A surface crowded with lysines and arginines poses a chemical problem: a binder must accommodate all that positive charge while covering the few nonpolar groups in between. Our site, on large ribosomal subunit protein eL33, was such a surface, and the binder was a nanobody. No assay was run: every structure and every outcome here came from computation.

The target: MAKGVVIQFRRGRKTYTPRHFLIEIGGLKSREEAKKWVGKIVRWKSSGKKEKVISGKISAPHGKKGVVRAIFERGLPGQAIGTEVEIDGT

The starting nanobody: EVQLVESGGGLVQAGGSLRLSCVASGITLRDYPMAWYRQPPGNERDWVATIYETLRIYADSVKGRFTVSRDNAKNTLYLQMNSLEPEDTATYYCWDEDNDIWGQGTLVTVSS

Here is the predicted structure of the unmutated complex.
Amino acid sequence: MAKGVVIQFRRGRKTYTPRHFLIEIGGLKSREEAKKWVGKIVRWKSSGKKEKVISGKISAPHGKKGVVRAIFERGLPGQAIGTEVEIDGT
Amino acid sequence: EVQLVESGGGLVQAGGSLRLSCVASGITLRDYPMAWYRQPPGNERDWVATIYETLRIYADSVKGRFTVSRDNAKNTLYLQMNSLEPEDTATYYCWDEDNDIWGQGTLVTVSS
């Protein structure tokens, strides 16, 4: 089980994509390394009394260093920014 | 200049099928994550499907009914829509995620 960090929601010029986020995965040095993660399941778990799990998939590399795009089953709350996600192992 | 042009929309009865096309120029589609979105009347634009490398991922509402594919020789993205429902009525757009380029859209109307 690998770890990543939610950086921000992803936004295009003409889109409102509340389910799309950028995830930082430590140790990735290139777009080619990031491509190996495409298709892997990512899970965000809320803190607090009632744990919520929101799942998604890594859809594409983003940029050249250690960042990937992910599409979640539903939008993450704002408090998810900066928090950890779990990614199914390689 | 990157351009995307959708076609194939129209009026279809519930239960029917349509295939949408998105022809690209100025890029090689194979190299980019591509997506289909749709905007139902009076609603926001919703994600439908993404295609990149071997990945094909679908919104739950269309999984099992829609198939995204690509013809690299024709530089064309496809969305095969089967078992259409009235709720599928929308303007459908293709999107180049990396360059943030949209097509103009093609209207699909599904009647009951």

Numbering is sequential along each chain and follows no antibody scheme. Every replacement was made in the nanobody, and each mutant was built on and compared with the baseline, the best design up to that point.

## Mutant 1

We began with P33K, in CDR1, where the proline rested on the target's A60. The binder with this replacement was predicted to be a far weaker hit than the baseline. No reliable pose emerged. A long, positive side chain probably fitted poorly so near the target's R31 and R69.

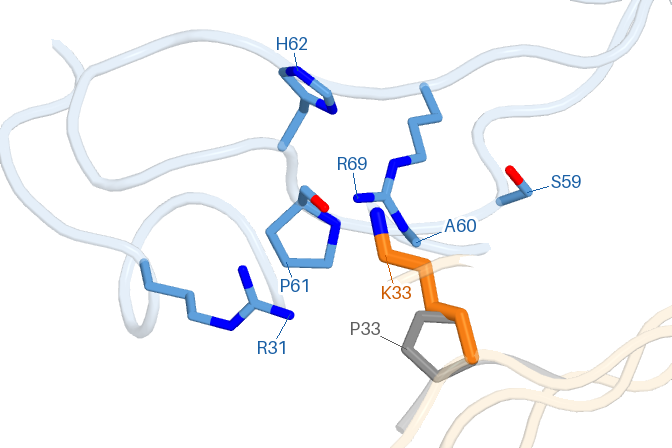
P33K overlaid on the earlier pose near target R31, A60 and R69, with the old side chain gray, the new one orange and target residues blue. Each close-up shows one of several predicted models, with close polar atoms joined by dashes; the text counts only contacts that most of the models share.

## Mutant 2

E97A removed a CDR3 carboxylate that formed salt bridges with the target's R10 and R69. It yielded a binder expected to grip far less firmly, and one that could not be placed with confidence. Alanine offers arginine no charge to pair with, which suggested that this glutamate helped anchor the loop.

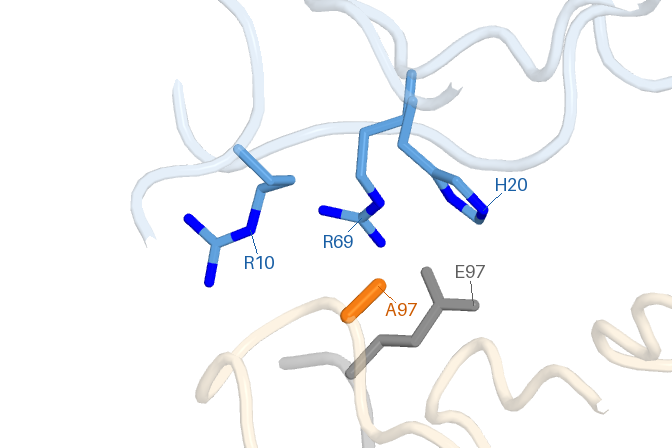
E97A beside target R10, H20 and R69.

## Mutant 3

Next came T28S/P33E/E53R/L55A. T28 had no stable contact and P33 lay on target A60, while in CDR2, E53 paired with target K35 and L55 lay against target V38 and S59. With these replacements, predicted binding was far worse, and the pose was uncertain. An arginine facing a lysine was one plausible cause among several.

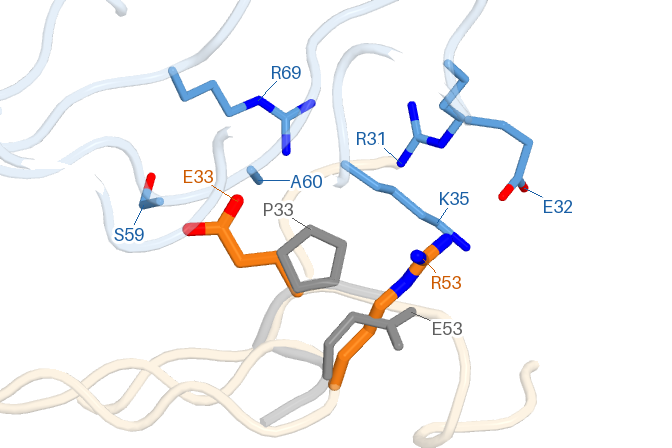
P33E and E53R overlaid on the earlier pose near target K35, A60 and R69.

## Mutant 4

E53A/L55Y/I57A/W95F again changed the partners of target K35 and V38, along with I57 and W95, which only grazed target K57 and R10, respectively. This was a weaker predicted hit than the baseline. Without a trustworthy pose, we could not tell whether lost charge or altered packing was responsible.

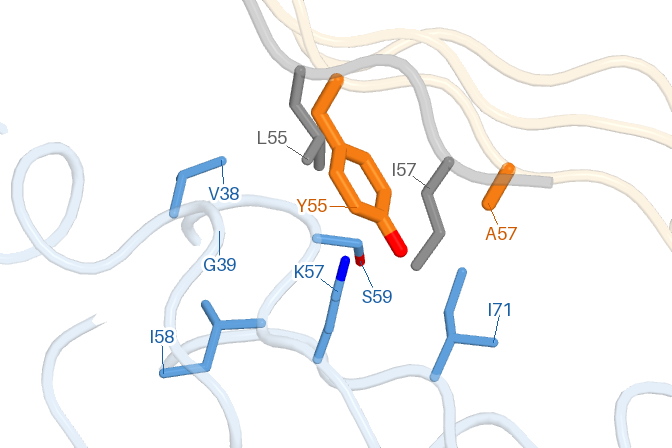
L55Y and I57A near target V38, K57, S59 and I71.

## Mutant 5

L55V shortened the side chain lying on the target's V38 and S59. It yielded a binder modelled to grip more firmly, and this became the baseline. Valine kept the V38 contact and gave up S59. The loop may have settled differently in this background, though the contacts did not explain the gain.

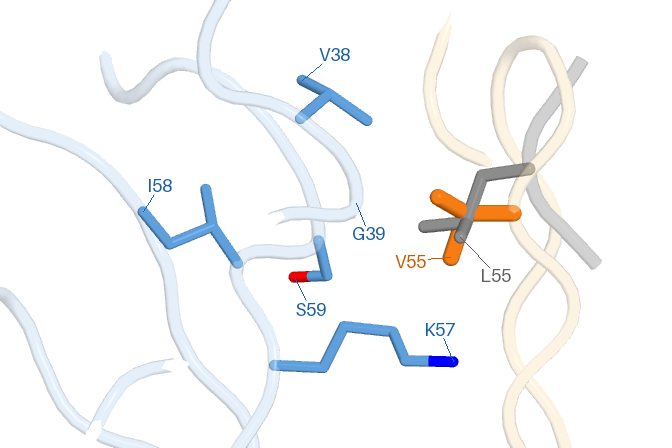
L55V beside target V38, G39 and S59.

## Mutant 6

Y52D/I57R/E97L changed well-connected residues. Y52 covered the target's K35, V38, A60 and P61; I57 now lay on target K57, S59 and I71; and E97 paired with target R10 and R69. Once these replacements were made, computed binding was far worse, with no dependable pose. Putting charges on the packing surface and a leucine between arginines probably mismatched both regions.

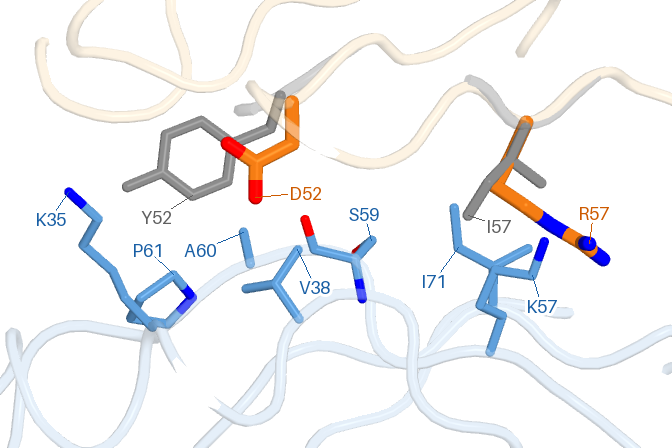
Y52D and I57R overlaid on the earlier pose near target V38, K57, P61 and I71.

## Mutant 7

T50S/Y52E/Y58S/E97D revisited Y52 and E97 with the same partners. T50 touched the target's I71, and Y58 brushed target R19. The mutant was a far weaker predicted hit, and its placement was unresolved. Loss of the Y52 ring was a likely contributor, although it was not tested alone here.

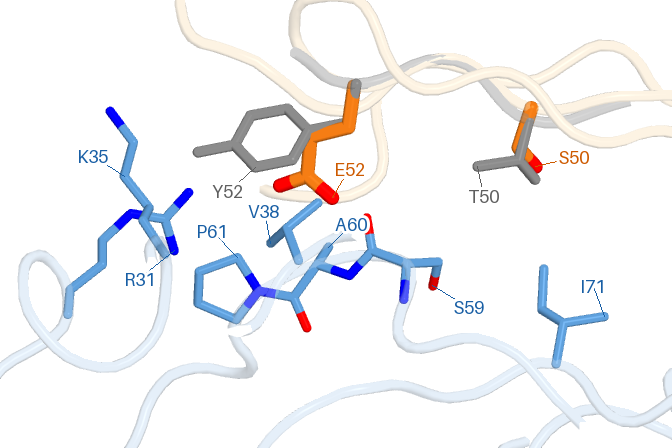
Y52E and T50S overlaid on the earlier pose near target V38, A60, P61 and I71.

## Mutant 8

P33S/E53L/I57F altered the proline on target A60, the glutamate paired with target K35, and the isoleucine on target K57, S59 and I71. It yielded a binder predicted to grip more firmly, and all three replacements were carried forward.

S33 only skimmed target A60 and R69, L53 lay against target K35 and V38, and F57 kept isoleucine's partners. The binder's D60 gained a salt bridge to target R19, while E97 lost its bridge to target R69. Broader nonpolar coverage may have helped, but no single replacement could be credited.

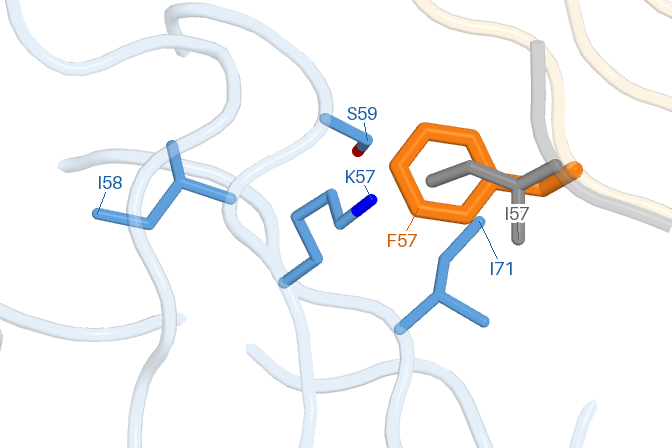
I57F against target K57, S59 and I71.

## Mutant 9

In T28S/L29I/S33E/V55Y, the first two residues had no lasting contact, S33 skimmed target A60 and R69, and V55 rested on target V38. With these changes, expected binding was far worse. No pose was convincing, so crowding at position 33 remained only a guess.

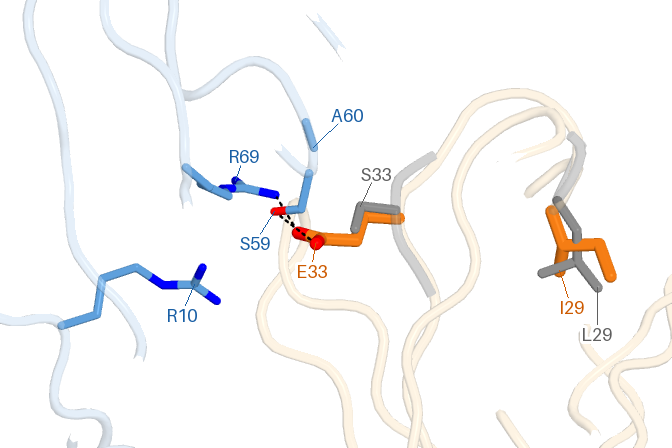
S33E and L29I, with target R10, S59, A60 and R69.

## Mutant 10

Y52S took away the ring spanning the target's K35, V38, A60 and P61. This binder was a far weaker predicted hit than the baseline. Serine hydrogen-bonded to the backbone of target S59, and salt bridges appeared from the binder's D31 to target K35 and from E97 to target R69. Apparently these polar gains could not replace the ring's broad packing.

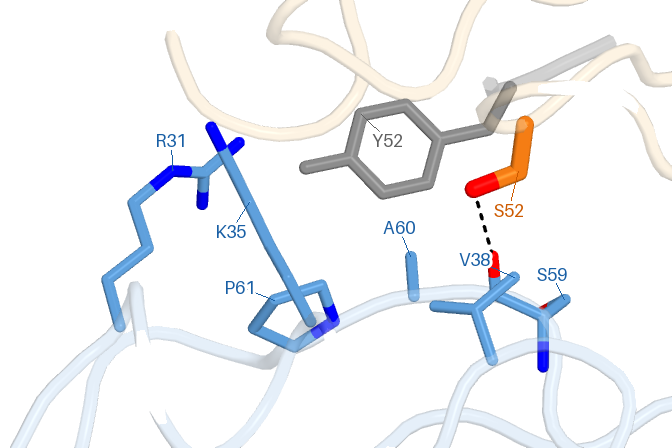
Y52S near target K35, V38, S59, A60 and P61.

## Mutant 11

R56E reversed the charge of a CDR2 residue with no regular target partner. It yielded a binder computed to grip about as firmly, and the baseline stayed. The glutamate found no partner either, suggesting that extra negative charge was not enough by itself.

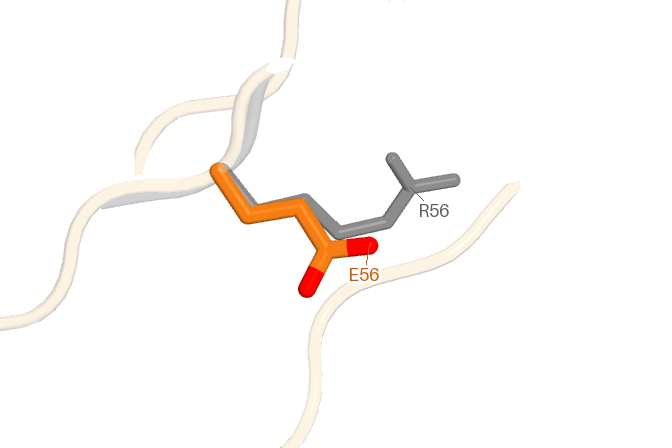
R56E, with no target residue close enough to draw.

## Mutant 12

R30D/Y32L/V55L/W95E changed two CDR1 residues without stable contacts, the valine on target V38, and the tryptophan grazing target R10. With these replacements, predicted binding was better, and the mutant became the baseline.

E95 paired with target R11, and L55 lay on target V38. D30 and L32 made no steady contact, but the neighboring D31 gained salt bridges to target R31 and K35. In the framework, E44 took over from R45 against target K14, ending a close approach of like charges, while L53 left target K35. Better charge matching was a plausible explanation for the set as a whole.

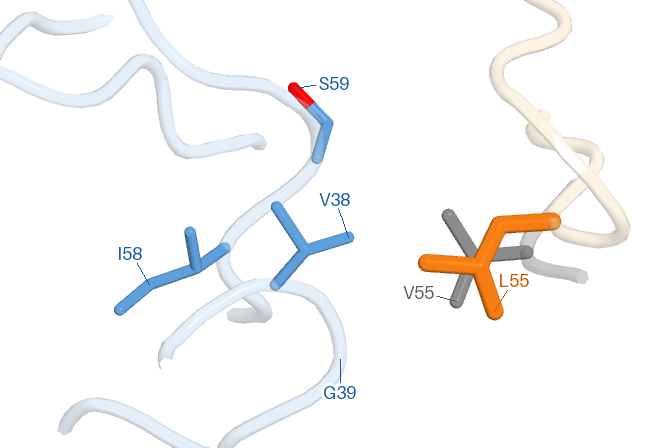
V55L beside target V38, G39 and S59.

## Mutant 13

D31W/Y58A/D98W replaced the aspartate paired with target R31 and K35, the tyrosine brushing target R19, and the aspartate paired with target R31 and R69. The result was a far weaker predicted hit, with no credible pose. Bulky neutral rings probably left this basic cluster without countercharges.

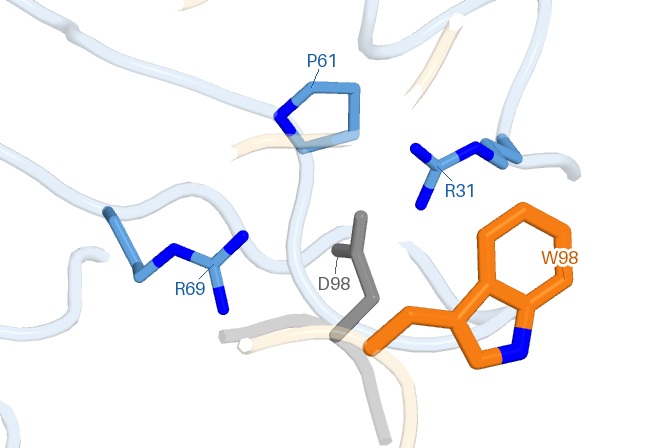
D98W overlaid on the earlier pose near target R31, P61 and R69.

## Mutant 14

S33D/D96W/D98S/D100Y redistributed the acids. S33 skimmed target A60 and R69, D96 had no stable partner, D98 bridged target R31 and R69, and D100 paired with target R11. It yielded a binder expected to grip far less firmly.

D33 paired with target R69, Y100 lay on target R10 and G12, and W96 found nothing. S98 made only glancing contacts, and the binder's D31 also lost target R31. Leaving that arginine unpaired may have outweighed the gains.

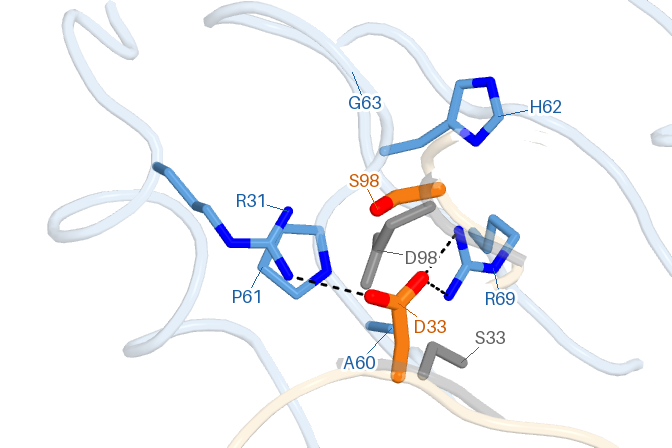
D98S and S33D near target R31, A60, P61 and R69.

## Mutant 15

S33T/L55V/D96T/D98E made conservative-looking changes to S33 by target A60, L55 on target V38, the unpartnered D96, and D98 between target R31 and R69. Once they were made, modelled binding was far worse.

T33 rested on target A60, V55 kept target V38, and T96 remained unpartnered. E98 held target R31 but lost R69, so side-chain length may have mattered, though the other replacements clouded that inference.

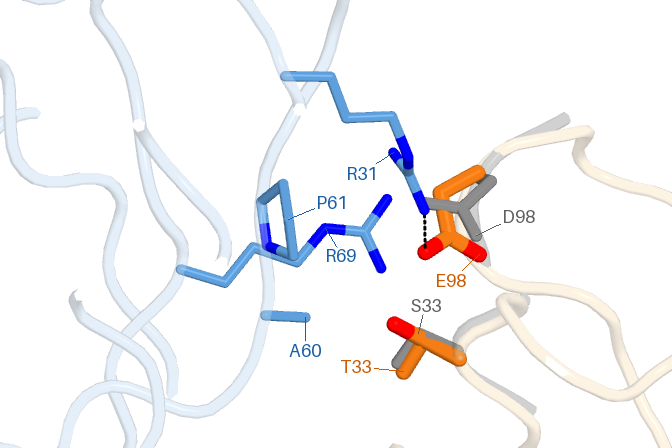
D98E and S33T near target R31, A60, P61 and R69.

## Mutant 16

In L29I/L32N/L55N/E97D, L29 and L32 had no steady contacts, L55 touched target V38, and E97 made a backbone hydrogen bond with target R69. This was a weaker predicted hit than the baseline.

N55 still touched target V38, and D97 paired with target R10 and R69. However, E95 lost target R11 and E44 lost target K14. A shifted interface, or a polar amide against valine, could have offset the new pairing.

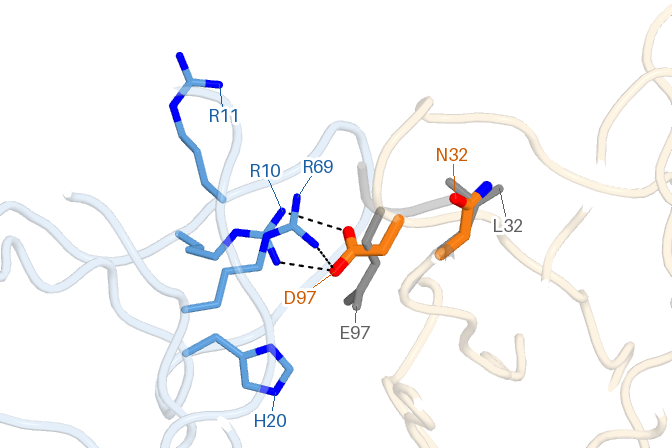
E97D and L32N, with target R10, R11, H20 and R69.

## Mutant 17

L32N/L53E/E95W changed two leucines then lacking stable contacts and the glutamate paired with target R11. It yielded a binder predicted to grip far less firmly.

E53 paired with target K35, W95 lay on target T17 and H20, and the framework gained contacts with target R19 and H20. Yet the binder's D31 lost both target R31 and K35, perhaps partly because E53 competed for the lysine.

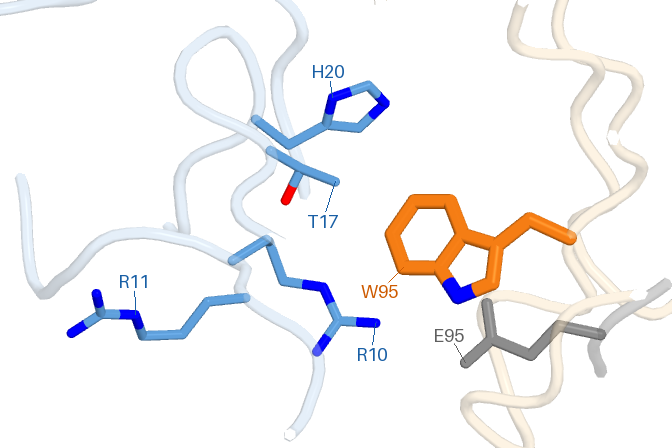
E95W near target R10, R11, T17 and H20.

## Mutant 18

T28S/S33E/E95W altered the unpartnered T28, the serine skimming target A60 and R69, and the glutamate on target R11. With these replacements, computed binding was far worse.

E33 paired with target R10 and R69, and W95 touched target G12. Meanwhile E97 lost its hydrogen bond with target R69, and the binder's R45 returned beside target K14. The renewed repulsion may have contributed.

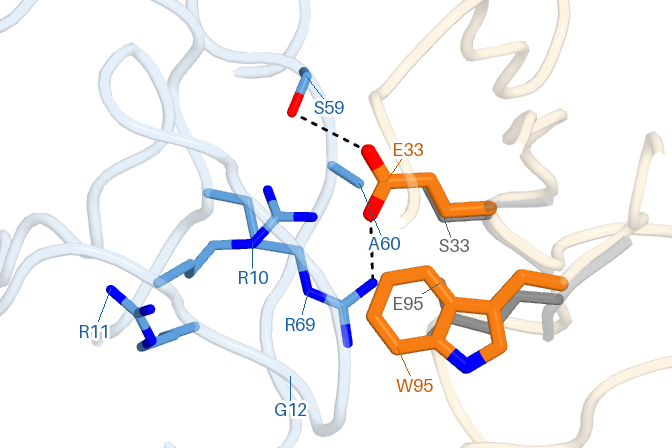
S33E and E95W near target R10, G12, A60 and R69.

## Mutant 19

L55W/A59E/E95Y/D100Y changed the leucine on target V38, the alanine brushing target R19, and both acids paired with target R11. The mutant was predicted to be a comparable hit, and the baseline stayed.

W55 covered target V38 and G39, E59 still just brushed target R19, Y95 had no stable partner, and Y100 grazed target H62. Either the R11 salt bridges were dispensable, or the tryptophan's packing compensated.

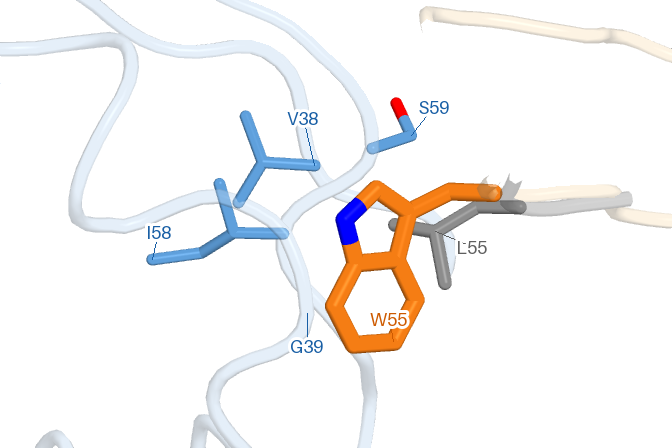
L55W beside target V38, G39 and S59.

## What the predictions favored

The best design was mutant 12, carrying R30D/Y32L/P33S/E53L/I57F/W95E, with position 55 back at leucine. Its predicted binding was far better than that of the starting nanobody, and its modelled interface was moderately confident.

Its sequence: EVQLVESGGGLVQAGGSLRLSCVASGITLDDLSMAWYRQPPGNERDWVATIYLTLRFYADSVKGRFTVSRDNAKNTLYLQMNSLEPEDTATYYCEDEDNDIWGQGTLVTVSS

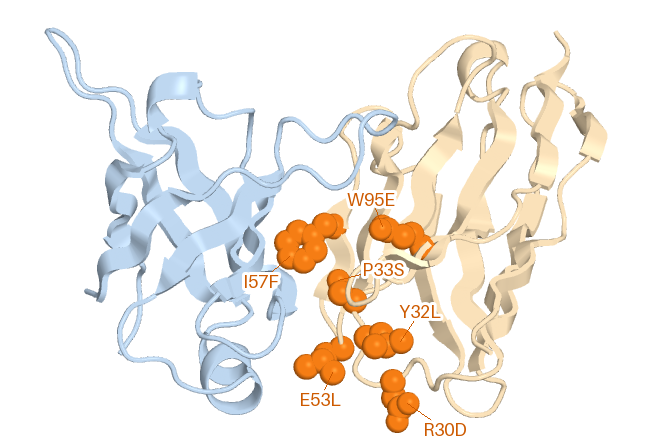
The final complex, with the target pale blue, the binder pale orange and side chains that differ from the start as orange spheres.

The predictions favored a nonpolar center with well-placed acids around it. The clearest evidence came from single replacements, supporting a large ring at binder position 52, over target V38, A60 and P61, and glutamate at 97, near target R69. Grouped replacements more tentatively supported aspartates at 31 and 98, facing target R31, K35 and R69. Acids at 95 and 100 reached target R11 but appeared negotiable.

Nonpolar side chains suited binder position 55, on target V38, and position 57, on target K57, S59 and I71. The framework also contributed: Y37, E44, R45, W47 and W102 lined the target's K14 to H20 stretch, and the binder's D60 paired with target R19, though none was varied.

The predictions argued against shrinking Y52, stripping the acids at 31, 97 or 98, or placing charge at 33, where proline and serine were tolerated. Above all, they favored preserving the central packing, since several mutants gained salt bridges and still lost predicted affinity.